User: The target is the putative damage-inducible protein DinB from Bacillales.

Target sequence: MEKIQKTREKLLQSVRSLSNEQLNAVPEEGKWSIAQVLEHLYLMEMNTVDGILETLSKDEYNPTEEKPLYHILDRTVKRVAPDDLTPSEKFQTLEELIQKLEKSREALLQSIEGVSEEDLEQKSFIHRRYGLLSIRQWVSLIGYHEERHLQQIEEIKGTLLKKVN

Starting minibinder sequence: SEARLLRRLVREFEILLGWFKKLARKYPELQRNYRRFRRLYERFDRLSKNPTPRQIRELIEEIRIELQKMLDIIEKYLGYMGQ

Model: Every structure and binding outcome here is predicted rather than measured.

User: The first round makes the binder replacements L16->V and W19->A. What happens?

Model: The pair is computed to be favorable and becomes the reference, the design that later rounds build on until another beats it. In helix 1, L16 rests against target I126, and W19 against target I126 and R128. The smaller residues only graze I126. Less crowding may help, though neither replacement can be credited alone.

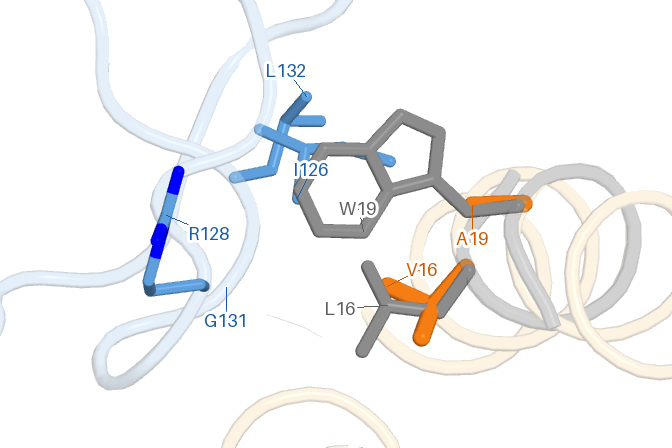
Binder L16->V and W19->A near target I126 and R128, with old side chains gray, new ones orange and target residues blue. These views use one predicted model apiece and draw its polar contacts as dashes; the description keeps to bonds found in a majority of the models.

User: What about I15->W, also in helix 1?

Model: It is computed to be strongly unfavorable. I15 nestles among target N62, I126 and L132, whereas the tryptophan variant cannot be placed reliably. The large ring probably overfills this mostly nonpolar patch.

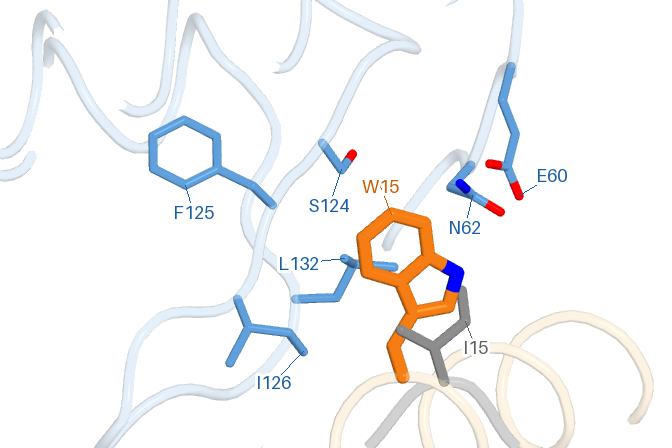
Binder I15->W beside target N62, I126 and L132.

User: And E12->K with I15->L?

Model: This round is computed to be very unfavorable. Binder E12 forms a salt bridge with target K67, touches target L132 and hydrogen-bonds to its backbone. The variant's placement is uncertain. Lysine could repel K67, and leucine's different branching may fit the I15 site poorly.

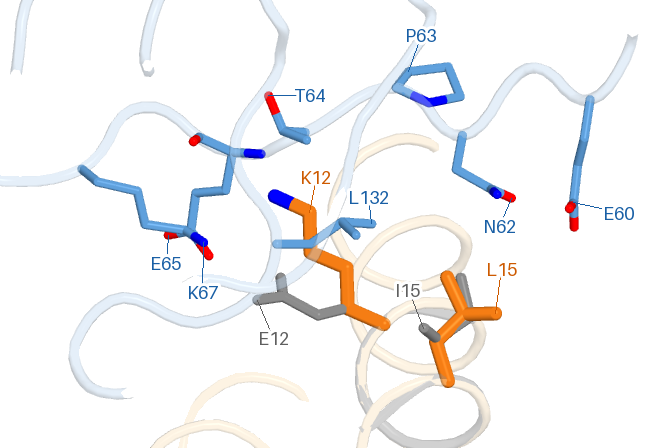
Binder E12->K and I15->L, overlaid on the reference pose near target N62, K67 and L132.

User: How do L71->M and E75->F fare in helix 3?

Model: Together they are computed to be unfavorable. Methionine keeps leucine's contact with target G131, and both new residues reach target R128. Phenylalanine still lies against target R129 but cannot form glutamate's salt bridge, a loss that may outweigh the added packing.

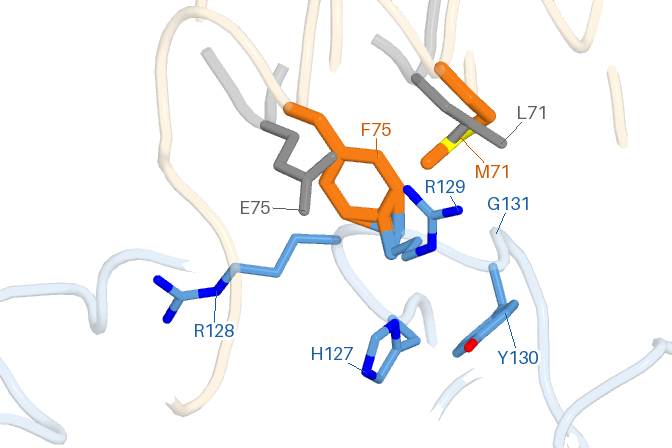
Binder L71->M and E75->F with target R128, R129 and G131.

User: What does R8->E with I15->F do?

Model: The result is computed to be strongly unfavorable. In the reference, R8 leans on target P63, but no dependable arrangement emerges for the variant. A ring at binder position 15 may again be too bulky, and the new glutamate could repel target E65.

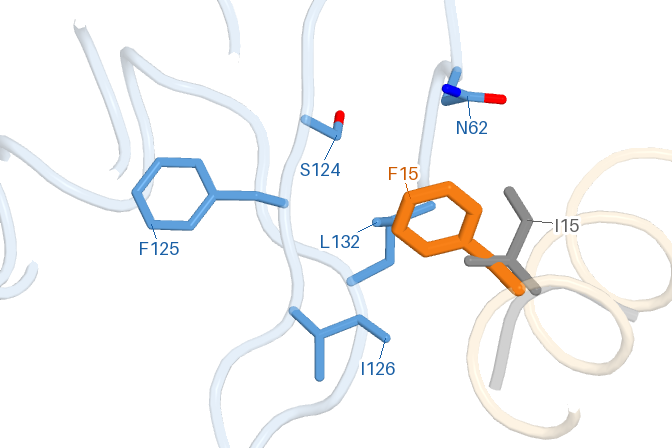
Binder I15->F among target N62, I126 and L132.

User: And E61->R in helix 3?

Model: It is computed to be roughly neutral and is not kept. Neither side chain holds a lasting contact with the target, which may be why the charge reversal matters little. Elsewhere, binder Q83 gains a backbone hydrogen bond to target R75.

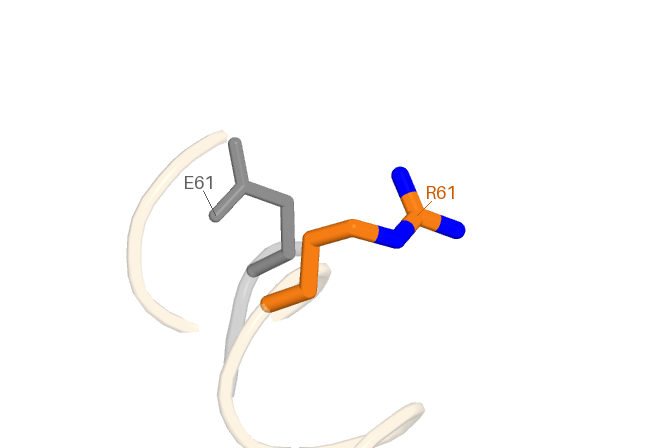
Binder E61->R, with no target residue close enough to draw.

User: What comes of I15->V with L78->F?

Model: That combination is computed to be unfavorable. The shorter valine retains target I126 and L132 but loses N62. In helix 3, phenylalanine still meets target R128, without the backbone hydrogen bond that L78 makes to it. Either loss could matter.

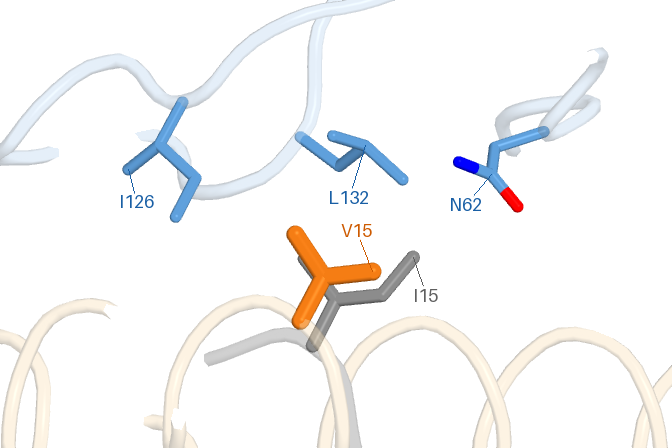
Binder I15->V next to target N62, I126 and L132.

User: How about L71->A with Y80->F?

Model: These are computed to be highly unfavorable. In the reference, L71 covers target G131, while Y80, in the binder's terminal loop, just brushes target V80. The variant has no trustworthy placement, so blaming the lost leucine bulk or tyrosine hydroxyl is only inference.

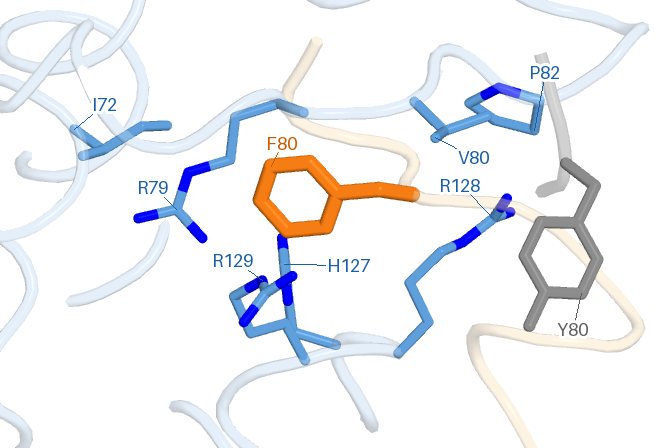
Binder Y80->F, overlaid on the reference pose near target R79, V80 and R128.

User: And A19->K with L78->A?

Model: The round is computed to be unfavorable. Lysine meets target I126 more fully than A19 does. However, A78 only skims target P82 and R128, giving up leucine's packing and backbone hydrogen bond at R128, which plausibly costs more than lysine adds.

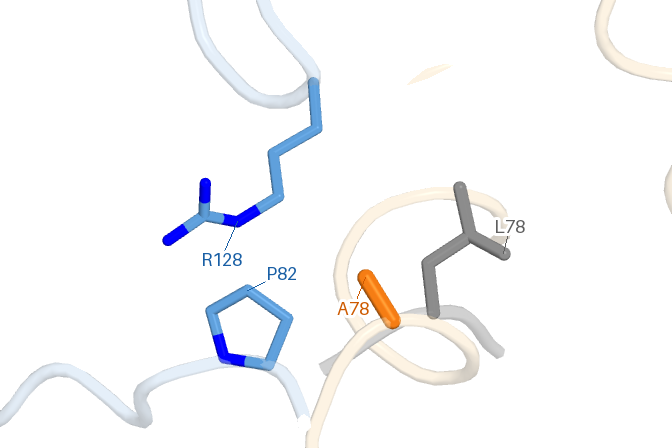
Binder L78->A facing target P82 and R128.

User: What about G79->V in the terminal loop?

Model: It is computed to make little difference, so the reference stands. Glycine lightly touches target V80, P82 and R128, while valine settles against V80 and P82 in a shifted pose. Binder E75 and Y80 gain packing, but binder Q83 leaves target W32, so the effects may cancel.

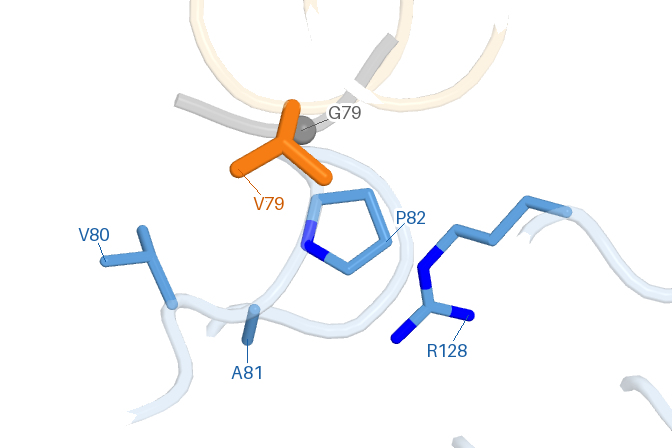
Binder G79->V near target V80, P82 and R128.

User: How does Q83->V do at the binder's C-terminus?

Model: This replacement is computed to be favorable and joins the reference. Glutamine contacts target W32 and V80. Valine keeps both, adding target R79 and A81 and a backbone hydrogen bond to target R148. A compact nonpolar side chain seems to seat the tail better. Binder V16 also closes on target I126, and binder G79 gains a backbone hydrogen bond to target R128.

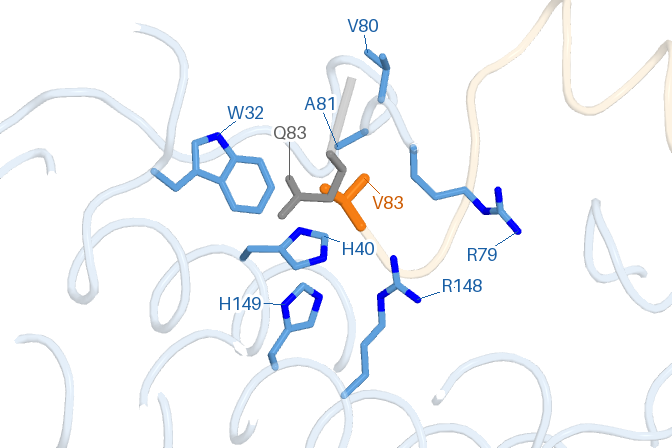
Binder Q83->V near target W32, V80 and R148, with the old binder overlaid on the new pose.

User: What follows from L71->S with V83->Q?

Model: The pair is computed to be strongly unfavorable. Serine loses leucine's close fit on target G131, and glutamine retains only target W32. Binder L5 loses its packing, and binder L78 and G82 lose backbone hydrogen bonds. The drop exceeds the previous round's gain, suggesting that serine contributes.

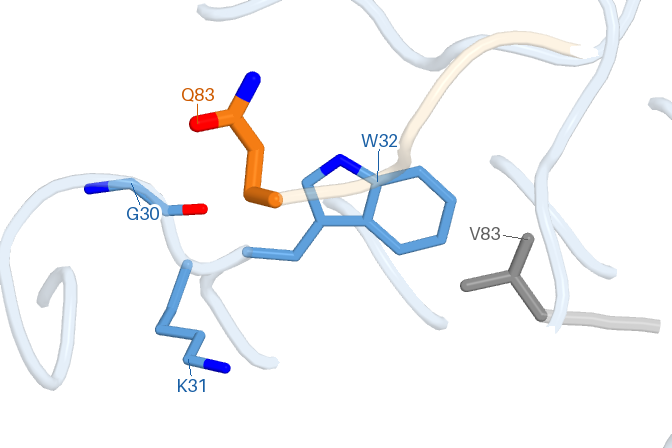
Binder V83->Q near target W32, with the old binder overlaid on the new pose.

User: And E75->Q with L78->F?

Model: This is computed to be very unfavorable. Glutamine touches target R129 without the salt bridge and loses target R128, while F78 again lacks the backbone bond to R128. The binder's loop changes too: G79 loses its hydrogen bond, and Y80 leaves target R79 and switches its backbone partner from target V80 to A81. The acid and leucine may together hold this region in register.

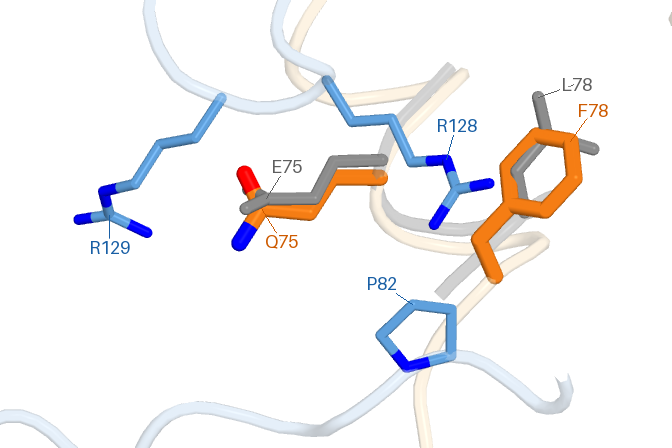
Binder E75->Q and L78->F beside target P82, R128 and R129.

User: What about R8->F with V83->W?

Model: They are computed to be unfavorable. Phenylalanine keeps target P63 but loses arginine's salt bridge to target E65, and binder E12 now lies near that like charge. Tryptophan preserves valine's contacts and adds target H149, so a wider footprint does not guarantee better predicted binding.

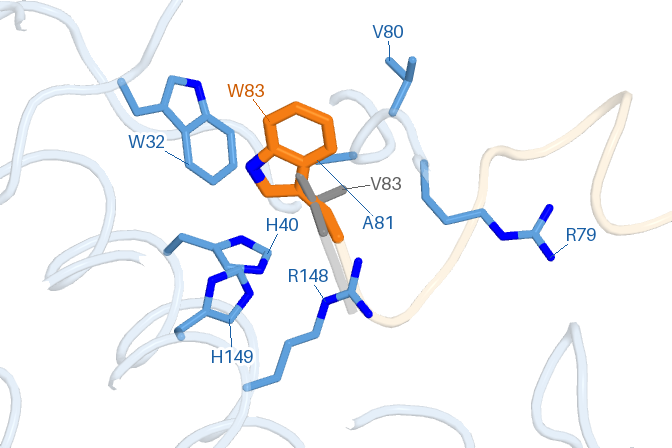
Binder V83->W among target W32, R148 and H149.

User: How do E75->Y and Y80->V turn out?

Model: The outcome is computed to be strongly unfavorable. Y75 hydrogen-bonds to target R129 and the backbone of target V80, but the salt bridge is gone. The new valine loses Y80's contact with target R79 and its backbone pairing with target V80. The pose shifts and binder L78, G79 and M81 lose interactions, suggesting an unseated loop.

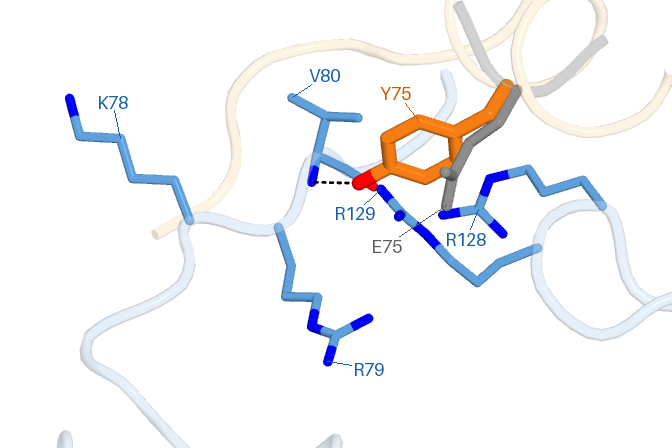
Binder E75->Y near target V80, R128 and R129.

User: And L71->R with Y80->E?

Model: This round is computed to be highly unfavorable. L71 and Y80 lie against target G131 and R79 respectively, while the variant cannot be positioned with confidence. Arginine may be repelled by target R128 and R129, and glutamate lacks tyrosine's broad packing surface.

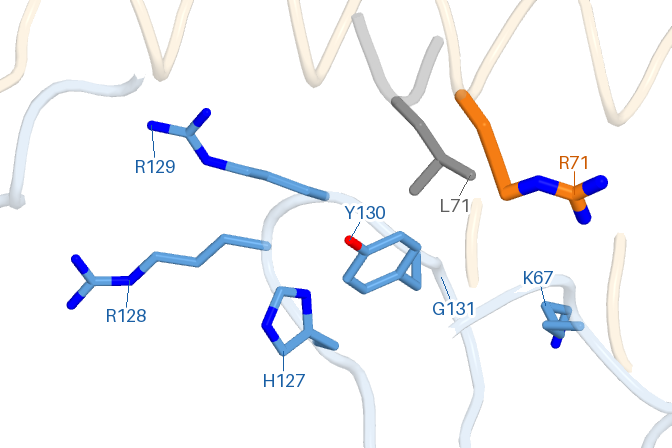
Binder L71->R beside target R128, R129 and G131.

User: What do L5->Y and Q68->E give?

Model: The combination is computed to be unfavorable. In helix 1, tyrosine rests on target E65 as leucine does, and binder R8 gains packing there. Position 68, in helix 3, hardly reaches target R129 either way. These contacts do not explain the decline.

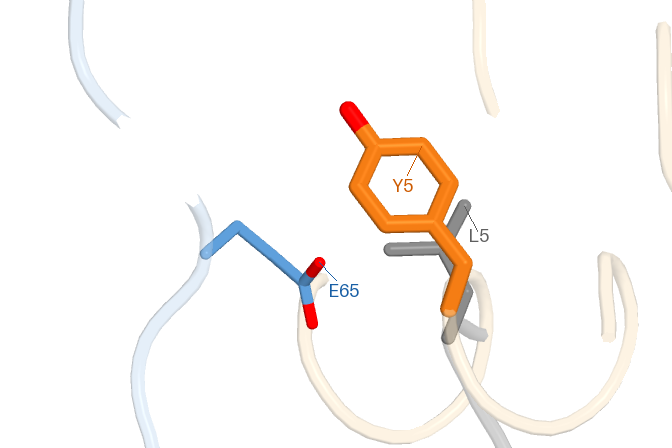
Binder L5->Y next to target E65.

User: How about R8->I with L40->K?

Model: These replacements are computed to be favorable, and both enter the reference. Isoleucine keeps target P63 and adds T64, although the salt bridge to target E65 goes and binder E12 sits near that acid. Position 40, in helix 2, has no stable target contact before or after. A snugger fit at position 8 is a plausible cause, but it is not tested alone.

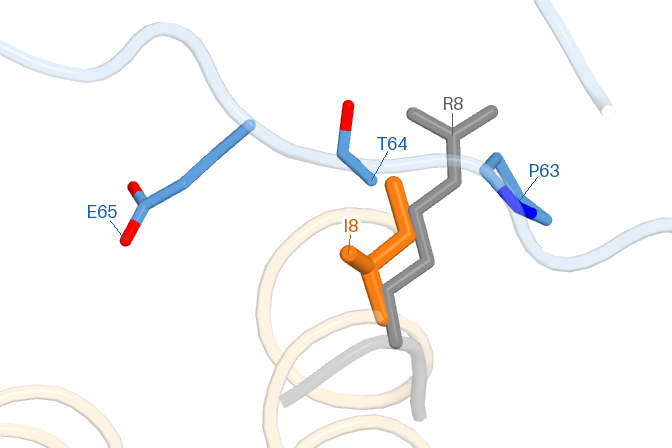
Binder R8->I against target P63, T64 and E65.

User: Which design is best overall, and what does this target want?

Model: The last reference, carrying R8->I, L16->V, W19->A, L40->K and Q83->V, is computed to be far more favorable than the start, with a confidently predicted interface.

Final sequence: SEARLLRILVREFEIVLGAFKKLARKYPELQRNYRRFRRKYERFDRLSKNPTPRQIRELIEEIRIELQKMLDIIEKYLGYMGV

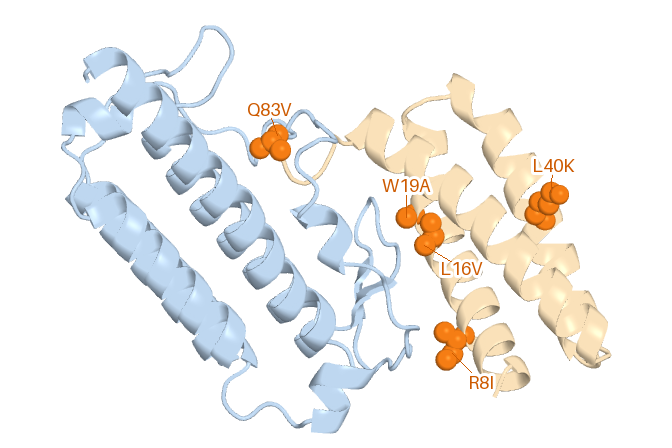
The final complex, with the target pale blue, the binder pale orange and side chains that differ from the start as orange spheres.

In binder helix 1, the predictions favor compact nonpolar residues: I8 on target P63 and T64, I15 among target N62, I126 and L132, and the small pair V16 and A19. Binder R11 and E12 complement the charges of target E60 and K67.

In helix 3, they favor L71 over target G131, an acid at 75 for target R129, and L78 against target R128. In the tail, they favor Y80 along target R79 and V80, M81 against target M44 and L85, and a valine at 83 beside target W32, supported by backbone hydrogen bonds.

The predictions argue against aromatic bulk at binder position 15, losing the acids at 12 or 75, and replacing L71, L78 or Y80. Apart from I15->W, those warnings rest on paired replacements, so each position's share remains uncertain.